How does a binder grip a surface where exposed hydrocarbon is interleaved with polar and charged groups? That is the problem posed by this site on a Bacillota protein with a GajA/Old nuclease/RecF-like AAA domain, where helical leucines, threonines and charged residues lie beside nonpolar and aromatic side chains from strands. The binder is a nanobody. All structures and changes in binding described here are computed, not measured.

Target: MIQNRFNQNSLYILDEPEASLSPQRQLTLLITIYELAKQGSQFIIASHSPILLGIPEAKILNFDSKEITPIDYQDTESYQITELFINNRAGLLNKLLNK

Starting nanobody: QVQLQESGGGLEQPGGSLRLSCATSGVNISDAAMGWYRQAPGKQRELVATFILDVAIKYADFVEGRFTISRDNAKNTVYLQMNGLRPEDTAVYYCHALYVPYRTLRPYDYWGQGTQVTVSS

The two are predicted to dock like this:
């Protein structure tokens, strides 16, 4: 729960807000965040969701290395693994389950 | 059909309290960004308070801690508790839902018909 009432321009710090959300609810969350950010709210989000990482105009930071570096959405592990799995589920599962 | 039905408005004195209700059907309120807006005569509609789903709540600056948004998922109803009412709070208050339907993937804004809140001067 966040209690920020300074101005129309509020700061929200969200830790994996997509947890327990269906994909539909994640899309609704994405639109809500995007519209509030356009109105001046600022969001800092820790996420592994390929949906939330795709928020338009979001700056994505990679924490997997010793340095915190910017990364494009399509280069994120969440995007790449999810895309691979969805586009070739049977092939990937065959490889993973059969040595 | 999504329907939003506000109630609980009325006439109140400065410093008084009102509780607005928004009975919702056609969508589960847990799937939507539910909120309250208001519009005074001659002014544009403005945000009062909104849920950011289960994650956070945004209040407009003019609320100054006087109003509290809440919900009852079992009754599919959203509330606005309004305390410390002032004459400038006089407006029509609208329930609002922002929702992305699974089948269409097109965001929709749904509005109730509004409930009048009048605070005497």
């Amino acid at each position: 729960m966040i209690q920020n009432r300074f101005n129309q321009n509020s700061l929200y710090i969200l830790d994996e807000p997509e947890a327990s959300l269906s994909p539909q609810r994640q899309l609704t969350l994405l639109i809500t965040i995007y519209e509030l950010a356009k109105q001046g709210s600022q969001f800092i989000i820790a996420s592994h969701s390929p949906i939330l990482l795709g928020i338009p105009e979001a700056k994505i930071l990679n924490f997997d290395s010793k340095e915190i570096t910017p990364i494009d959405y399509q280069d994120t592990e969440s995007y790449q693994i999810t895309e691979l799995f969805i586009n070739n589920r049977a092939g990937l599962l065959n490889k993973l389950l059969n040595k | 059909q999504v329907q939003l039905q506000e109630s609980g408005g009325g006439l109140e004195q400065p410093g008084g309290s009102l509780r607005l209700s928004c009975a919702t059907s056609g969508v589960n309120i847990s799937d939507a960004a539910m909120g309250w807006y208001r519009q005074a005569p001659g002014k544009q509609r403005e945000l009062v308070a909104t849920f950011i789903l289960d994650v956070a709540i945004k209040y407009a600056d003019f609320v100054e801690g006087r109003f509290t948004i809440s919900r009852d998922n079992a009754k599919n109803t959203v509330y606005l508790q309004m305390n410390g009412l002032r004459p400038e709070d006089t407006a029509v208050y609208y329930c609002h839902a922002l929702y992305v339907p699974y089948r269409t993937l097109r965001p929709y804004d749904y509005w109730g018909q509004g409930t009048q809140v009048t605070v005497s001067s």

Numbering is sequential along each chain, not an antibody scheme. Every replacement is in the nanobody, and each step is compared with the parent, the best design so far.

The first step is Ile57→Pro in CDR2, where isoleucine only grazes target Tyr12. The variant is predicted to lose affinity. It has no reliable modelled pose; proline may distort the backbone between Ala56 and Lys58, which both lean on that tyrosine.

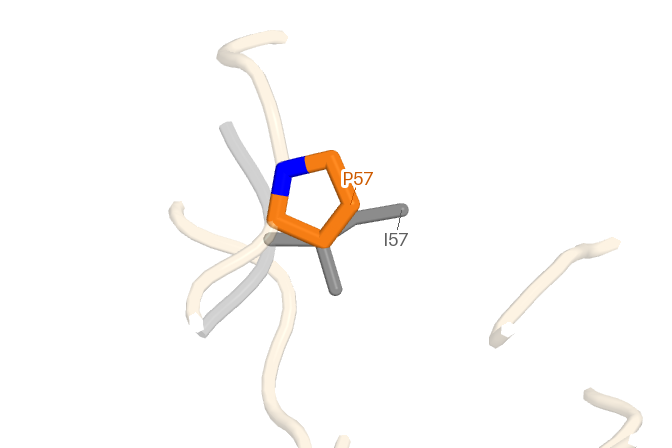
Ile57→Pro, with no target residue near enough to draw; close-ups show old side chains gray, new ones orange and target residues blue. Dashes in these pictures mark polar contacts in a single prediction; the text follows the consensus of the predictions, so the two can differ.

Consider Ser30→Arg, Ile52→Arg, Tyr59→Ile and Tyr99→Phe. The Ser30 backbone hydrogen-bonds to target Arg25, Ile52 nestles among target Tyr12, Thr32, Leu36 and Phe43, Tyr59 has no lasting contact, and Tyr99 rests against target Gln24. Predicted affinity is greatly lowered. No dependable pose emerges, and a charge in Ile52's largely nonpolar pocket is one plausible cause.

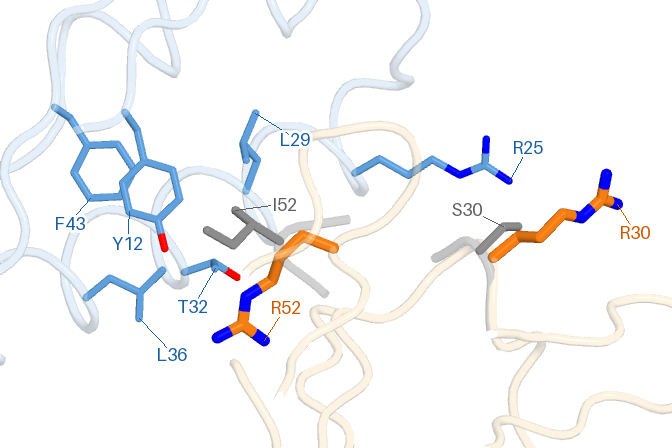
Ile52→Arg and Ser30→Arg, with target Tyr12, Arg25, Thr32, Leu36 and Phe43.

Next come Ala33→Ser, where the CDR1 alanine touches target Thr32, and Tyr108→Asn, at a CDR3 position without a stable contact. The pair is predicted to enhance affinity greatly and enters the parent. Ser33 keeps the Thr32 contact and adds a hydrogen bond, while Asn108 has no steady partner. Leu53 reaches target Leu21, though Asp31 loses its backbone bond to target Gln24 and Val55 leaves target Leu29. A small hydroxyl meeting a threonine is an attractive explanation, but neither replacement is tested alone.

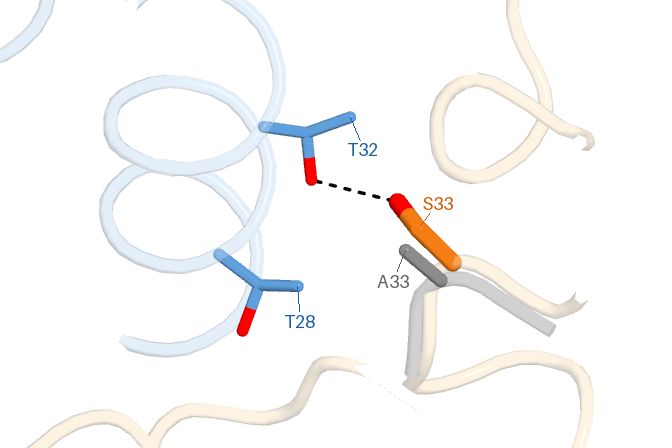
Ala33→Ser, with target Thr28 and Thr32.

Ser33→Tyr and Ile52→Tyr alter that Thr32 partner and the pocket residue. With them come Leu98→Ile, against target Ile31 and Thr32, and Tyr99→Ser, where the ring now just brushes target Gln24 and Thr28. This variant probably binds far worse. Its placement is uncertain, perhaps because the new rings crowd the surface around Thr32.

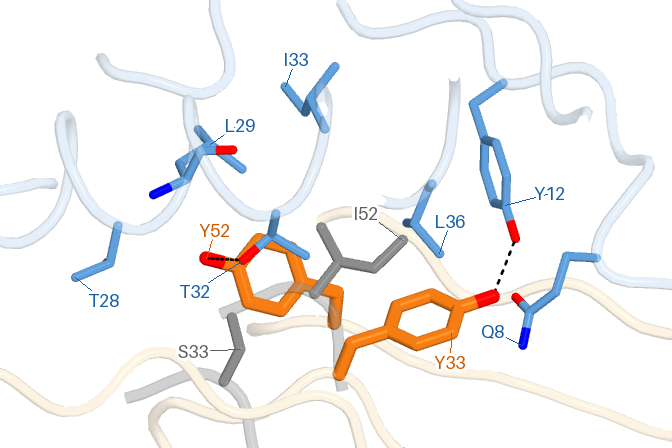
Ile52→Tyr and Ser33→Tyr, with target Tyr12, Thr28, Thr32 and Leu36.

Asp31→Leu replaces a salt-bridge partner of target Arg25, and Leu98→Glu the side chain covering target Ile31 and Thr32. In the model, the pair seems unfavorable to binding. The pose shifts and Thr50 leaves target Leu36. Leu31 lies against Arg25 without answering its charge, and Glu98 hydrogen-bonds to Thr32 but sits near target Glu35. Both the lost ion pair and the repulsion could contribute.

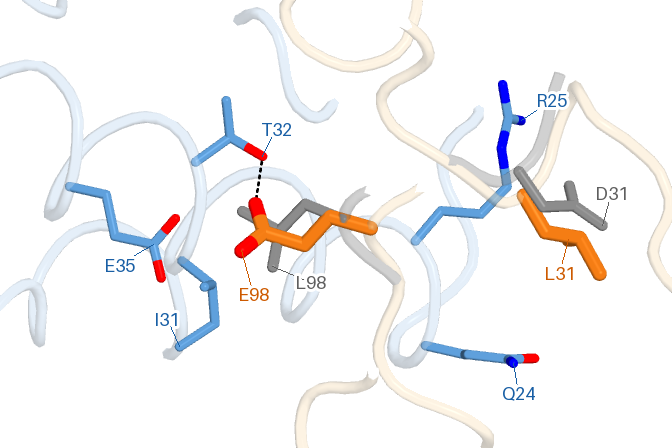
Leu98→Glu and Asp31→Leu, with target Arg25, Ile31, Thr32 and Glu35.

Tyr99→Thr and Val100→Ala shrink neighboring CDR3 residues. Tyr99 is peripheral, while Val100 contacts target Leu27 and Thr28 and makes backbone hydrogen bonds to target Gln24 and Thr28. The pair may render the binder far less potent, by prediction. No trustworthy pose results; alanine may be too small to seat the loop on the helix.

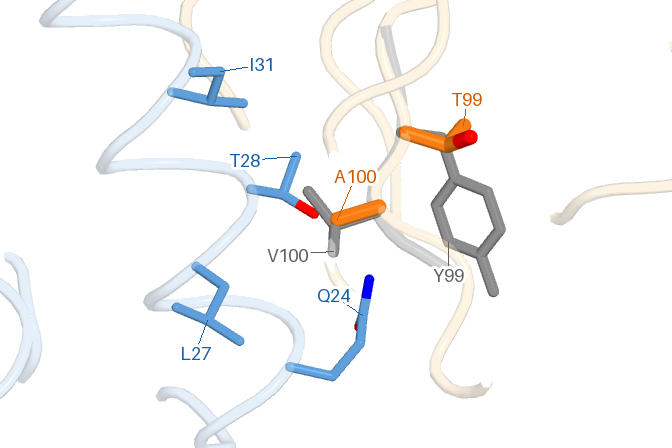
Val100→Ala and Tyr99→Thr, overlaid on the parent's pose, with target Gln24, Leu27, Thr28 and Ile31.

Asp31→Asn and Asp54→Thr change the CDR1 and CDR2 carboxylates that pair with target Arg25. The variant is expected to lose much affinity. It cannot be placed with confidence, which suggests that neutral polar groups are poor substitutes for charge around this arginine.

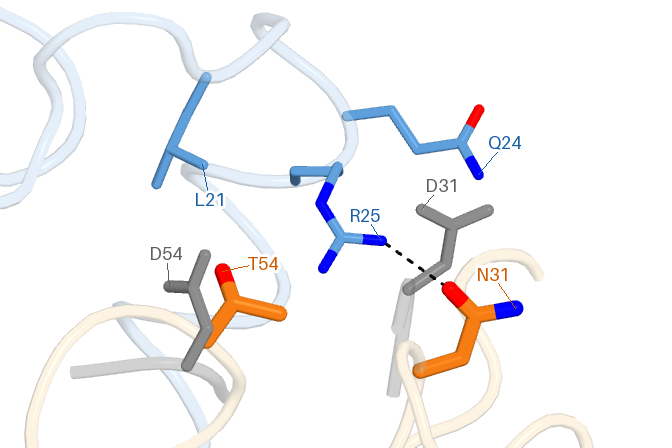
Asp31→Asn and Asp54→Thr, with target Leu21, Gln24 and Arg25.

Take Tyr99→Ser with Val100→Leu, at the tyrosine skimming target Gln24 and Thr28 and the valine seated on target Leu27 and Thr28. Computed affinity is sharply lowered. The pose is again unresolved. Valine's compact, branched shape may matter, though losing the neighboring ring could also be responsible.

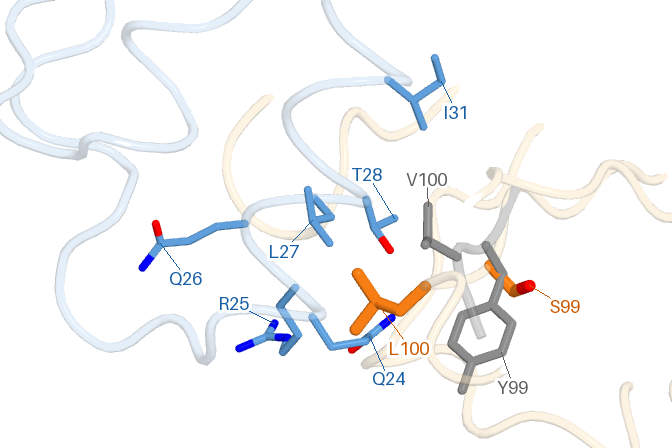
Val100→Leu and Tyr99→Ser, overlaid on the parent's pose, with target Gln24, Leu27, Thr28 and Ile31.

Ser30→Phe changes a residue that meets target Arg25 through its backbone. It is predicted to enhance affinity and is carried forward. The backbone bond survives and the ring lies against the arginine, plausibly gaining a cation–π interaction. Elsewhere, Tyr37 hydrogen-bonds to target Gln39, Asp61 meets target Gln8, and Val100 reaches target Ile31.

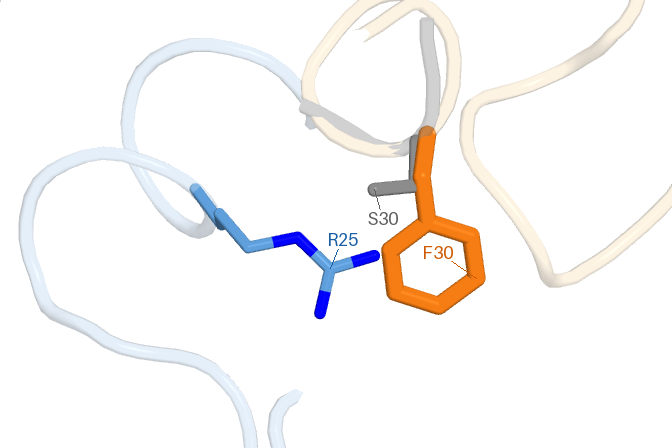
Ser30→Phe, with target Arg25.

The next step combines Asp31→Trp, Ser33→Gln, Leu98→Ile and Val100→Phe. Asp31 pairs with target Arg25, Ser33 bonds to target Thr32, Leu98 spans target Ile31, Thr32 and Glu35, and Val100 covers target Leu27, Thr28 and Ile31. The model says this probably binds far worse. Without a credible pose, I can only suspect the added bulk and the missing carboxylate.

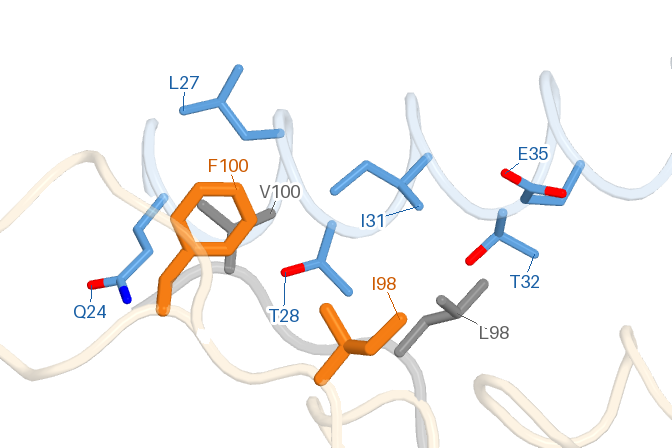
Val100→Phe and Leu98→Ile, with target Leu27, Thr28, Ile31, Thr32 and Glu35.

Leu53→Phe alters a CDR2 residue touching target Leu21, Arg25 and Leu29, while Leu98→Ile rebranches the side chain over target Ile31, Thr32 and Glu35. Together they appear unfavorable to predicted binding. Phe53 trades Leu29 for target Thr28, and Ile98 no longer reaches Glu35. Arg25 loses its backbone bond from Phe30 and its salt bridge with Asp54, so the larger ring may disturb that network.

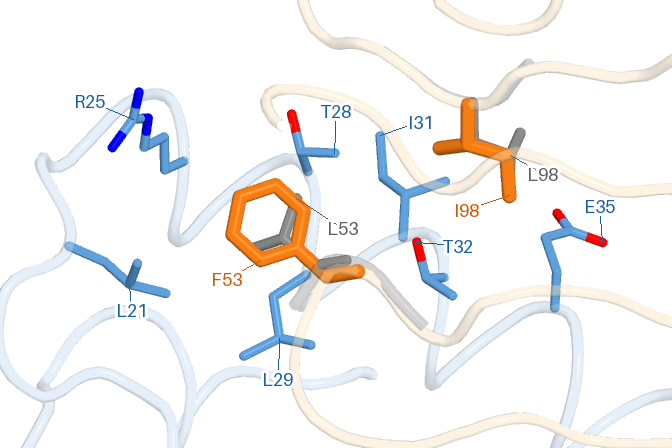
Leu53→Phe and Leu98→Ile, with target Leu21, Arg25, Thr28, Leu29, Ile31 and Thr32.

Tyr99→Phe removes the hydroxyl from a ring that skims target Gln24, Thr28 and Ile31. The binder is modelled as about equally potent, and the parent stays. Phenylalanine makes the same glancing contacts, so the hydroxyl seems dispensable. Val55 picks up target Pro17 and Leu29, and Tyr102 meets target Gln24, without evident benefit.

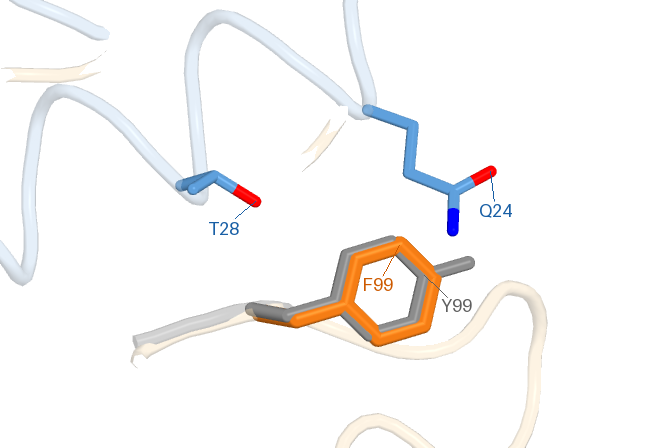
Tyr99→Phe, with target Gln24 and Thr28.

Ile52→Phe, Val55→Leu, Tyr99→Phe and Val100→Asp change, respectively, the pocket residue, a contact with target Leu14, the peripheral ring and the valine on the target helix. The variant is predicted to lose a great deal of affinity. No convincing pose is found. Since Phe99 is tolerated alone, suspicion falls on extra bulk in CDR2 or a carboxylate facing target Leu27 and Ile31.

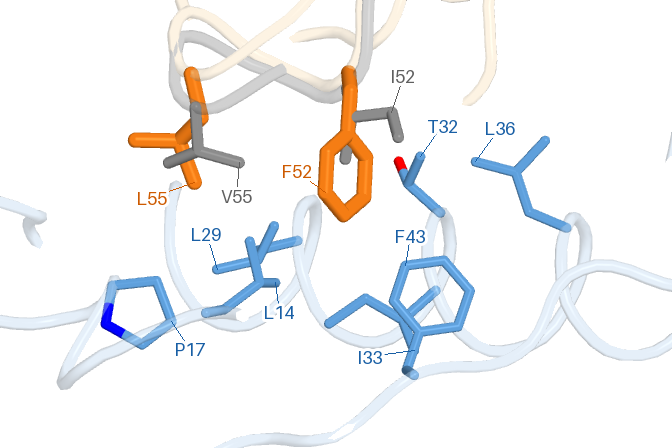
Ile52→Phe and Val55→Leu, with target Leu14, Pro17, Thr32, Leu36 and Phe43.

Now consider Phe30→Trp, Ser33→Arg, Tyr99→Trp and Val100→Leu, enlarging the partners of target Arg25 and Thr32 and the CDR3 pair beside target Thr28. Predicted affinity is much lower. Arg33 keeps the Thr32 bond and gains a salt bridge with target Glu35, and CDR2 adds some nonpolar contacts. However, Trp30 retains only the backbone bond, Trp99 and Leu100 both lose target Thr28 and Ile31, and the Asp31 salt bridge disappears, as do the Tyr37 and Thr50 contacts. The larger side chains seem to spoil the close fit.

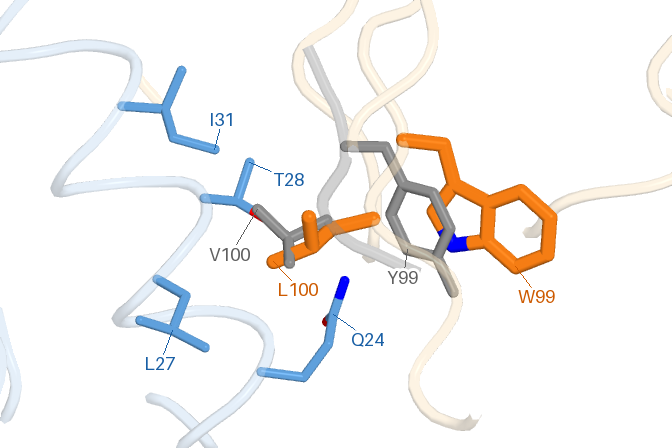
Val100→Leu and Tyr99→Trp, with target Gln24, Leu27, Thr28 and Ile31.

Asn28→Ser and Pro101→Asp, at positions without persistent contacts, come with Leu98→Gln, over target Ile31, Thr32 and Glu35, and Tyr99→Phe at the interface's edge. The set is predicted to enhance affinity, and all four enter the parent. Gln98 keeps Ile31 and hydrogen-bonds to Thr32, as glutamate did, but without a charge to repel Glu35. Ser28 stays free, Phe99 remains marginal and Asp101 grazes target Gln24. The Tyr102 backbone now bonds to Gln24, while Tyr37 releases target Gln39. The new hydrogen bonds may explain the gain, though no single replacement can be credited.

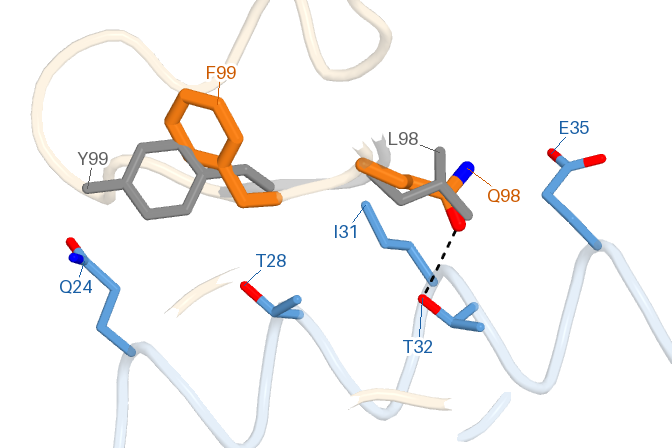
Leu98→Gln and Tyr99→Phe, with target Gln24, Thr28, Ile31, Thr32 and Glu35.

Asp101→Leu changes a residue in only fleeting contact with target Gln24. By prediction, it probably binds worse than the parent. Leucine touches Gln24 just as lightly, so the contacts do not explain the loss.

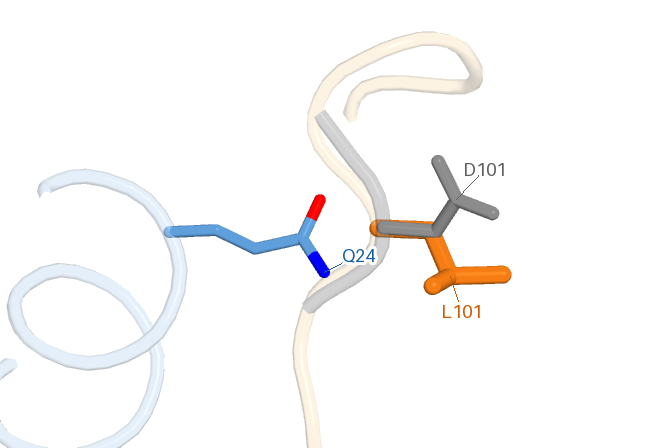
Asp101→Leu, with target Gln24.

Thr50→Phe enlarges a CDR2 residue resting against target Leu36. It seems inconsequential for computed binding and is not kept. The ring meets target Thr32 instead, Val55 takes over target Leu29 from Leu53, and Gln98 loses target Ile31, apparently an even exchange.

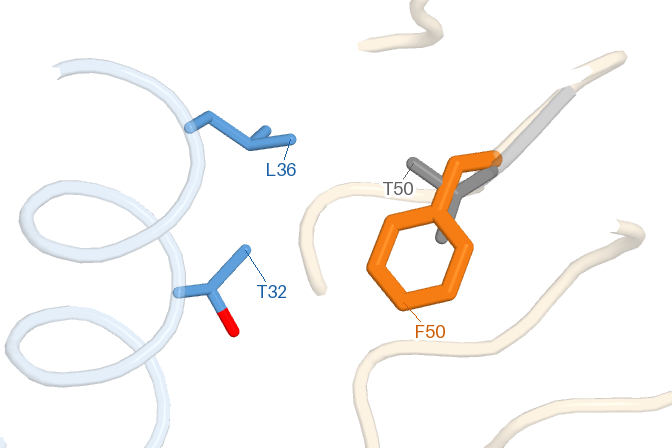
Thr50→Phe, with target Thr32 and Leu36.

The best design carries Asn28→Ser, Ser30→Phe, Ala33→Ser, Leu98→Gln, Tyr99→Phe, Pro101→Asp and Tyr108→Asn. It is predicted to bind far better than the start, with a confidently modelled interface in which Asn108 also touches target Ile31.

Final nanobody: QVQLQESGGGLEQPGGSLRLSCATSGVSIFDASMGWYRQAPGKQRELVATFILDVAIKYADFVEGRFTISRDNAKNTVYLQMNGLRPEDTAVYYCHAQFVDYRTLRPNDYWGQGTQVTVSS

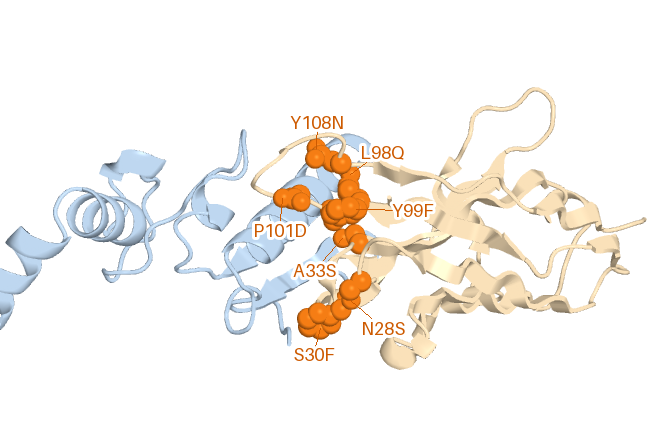
The final complex, target pale blue and binder pale orange, with side chains that differ from the start as orange spheres.

The predictions favor surrounding target Arg25 with carboxylates at nanobody positions 31 and 54 and a phenylalanine at 30. Target Thr32 suits neutral hydrogen-bonding partners, a small one at 33 and glutamine at 98. Aliphatic side chains carry the nonpolar contacts: Ile52 in the pocket by target Leu36 and Phe43, Leu53 by target Leu21 and Leu29, and Val100 on target Leu27 and Ile31, with the CDR3 backbone bonding to target Gln24 and Thr28. Position 99 accepts tyrosine or phenylalanine, and 101 prefers aspartate to leucine.

The models argue against proline at 57, an acid near target Glu35, neutralizing the partners of Arg25, and bulk or charge at 33, 52 and 100. Apart from the proline, those warnings come from combined replacements, so they are less certain for any one position.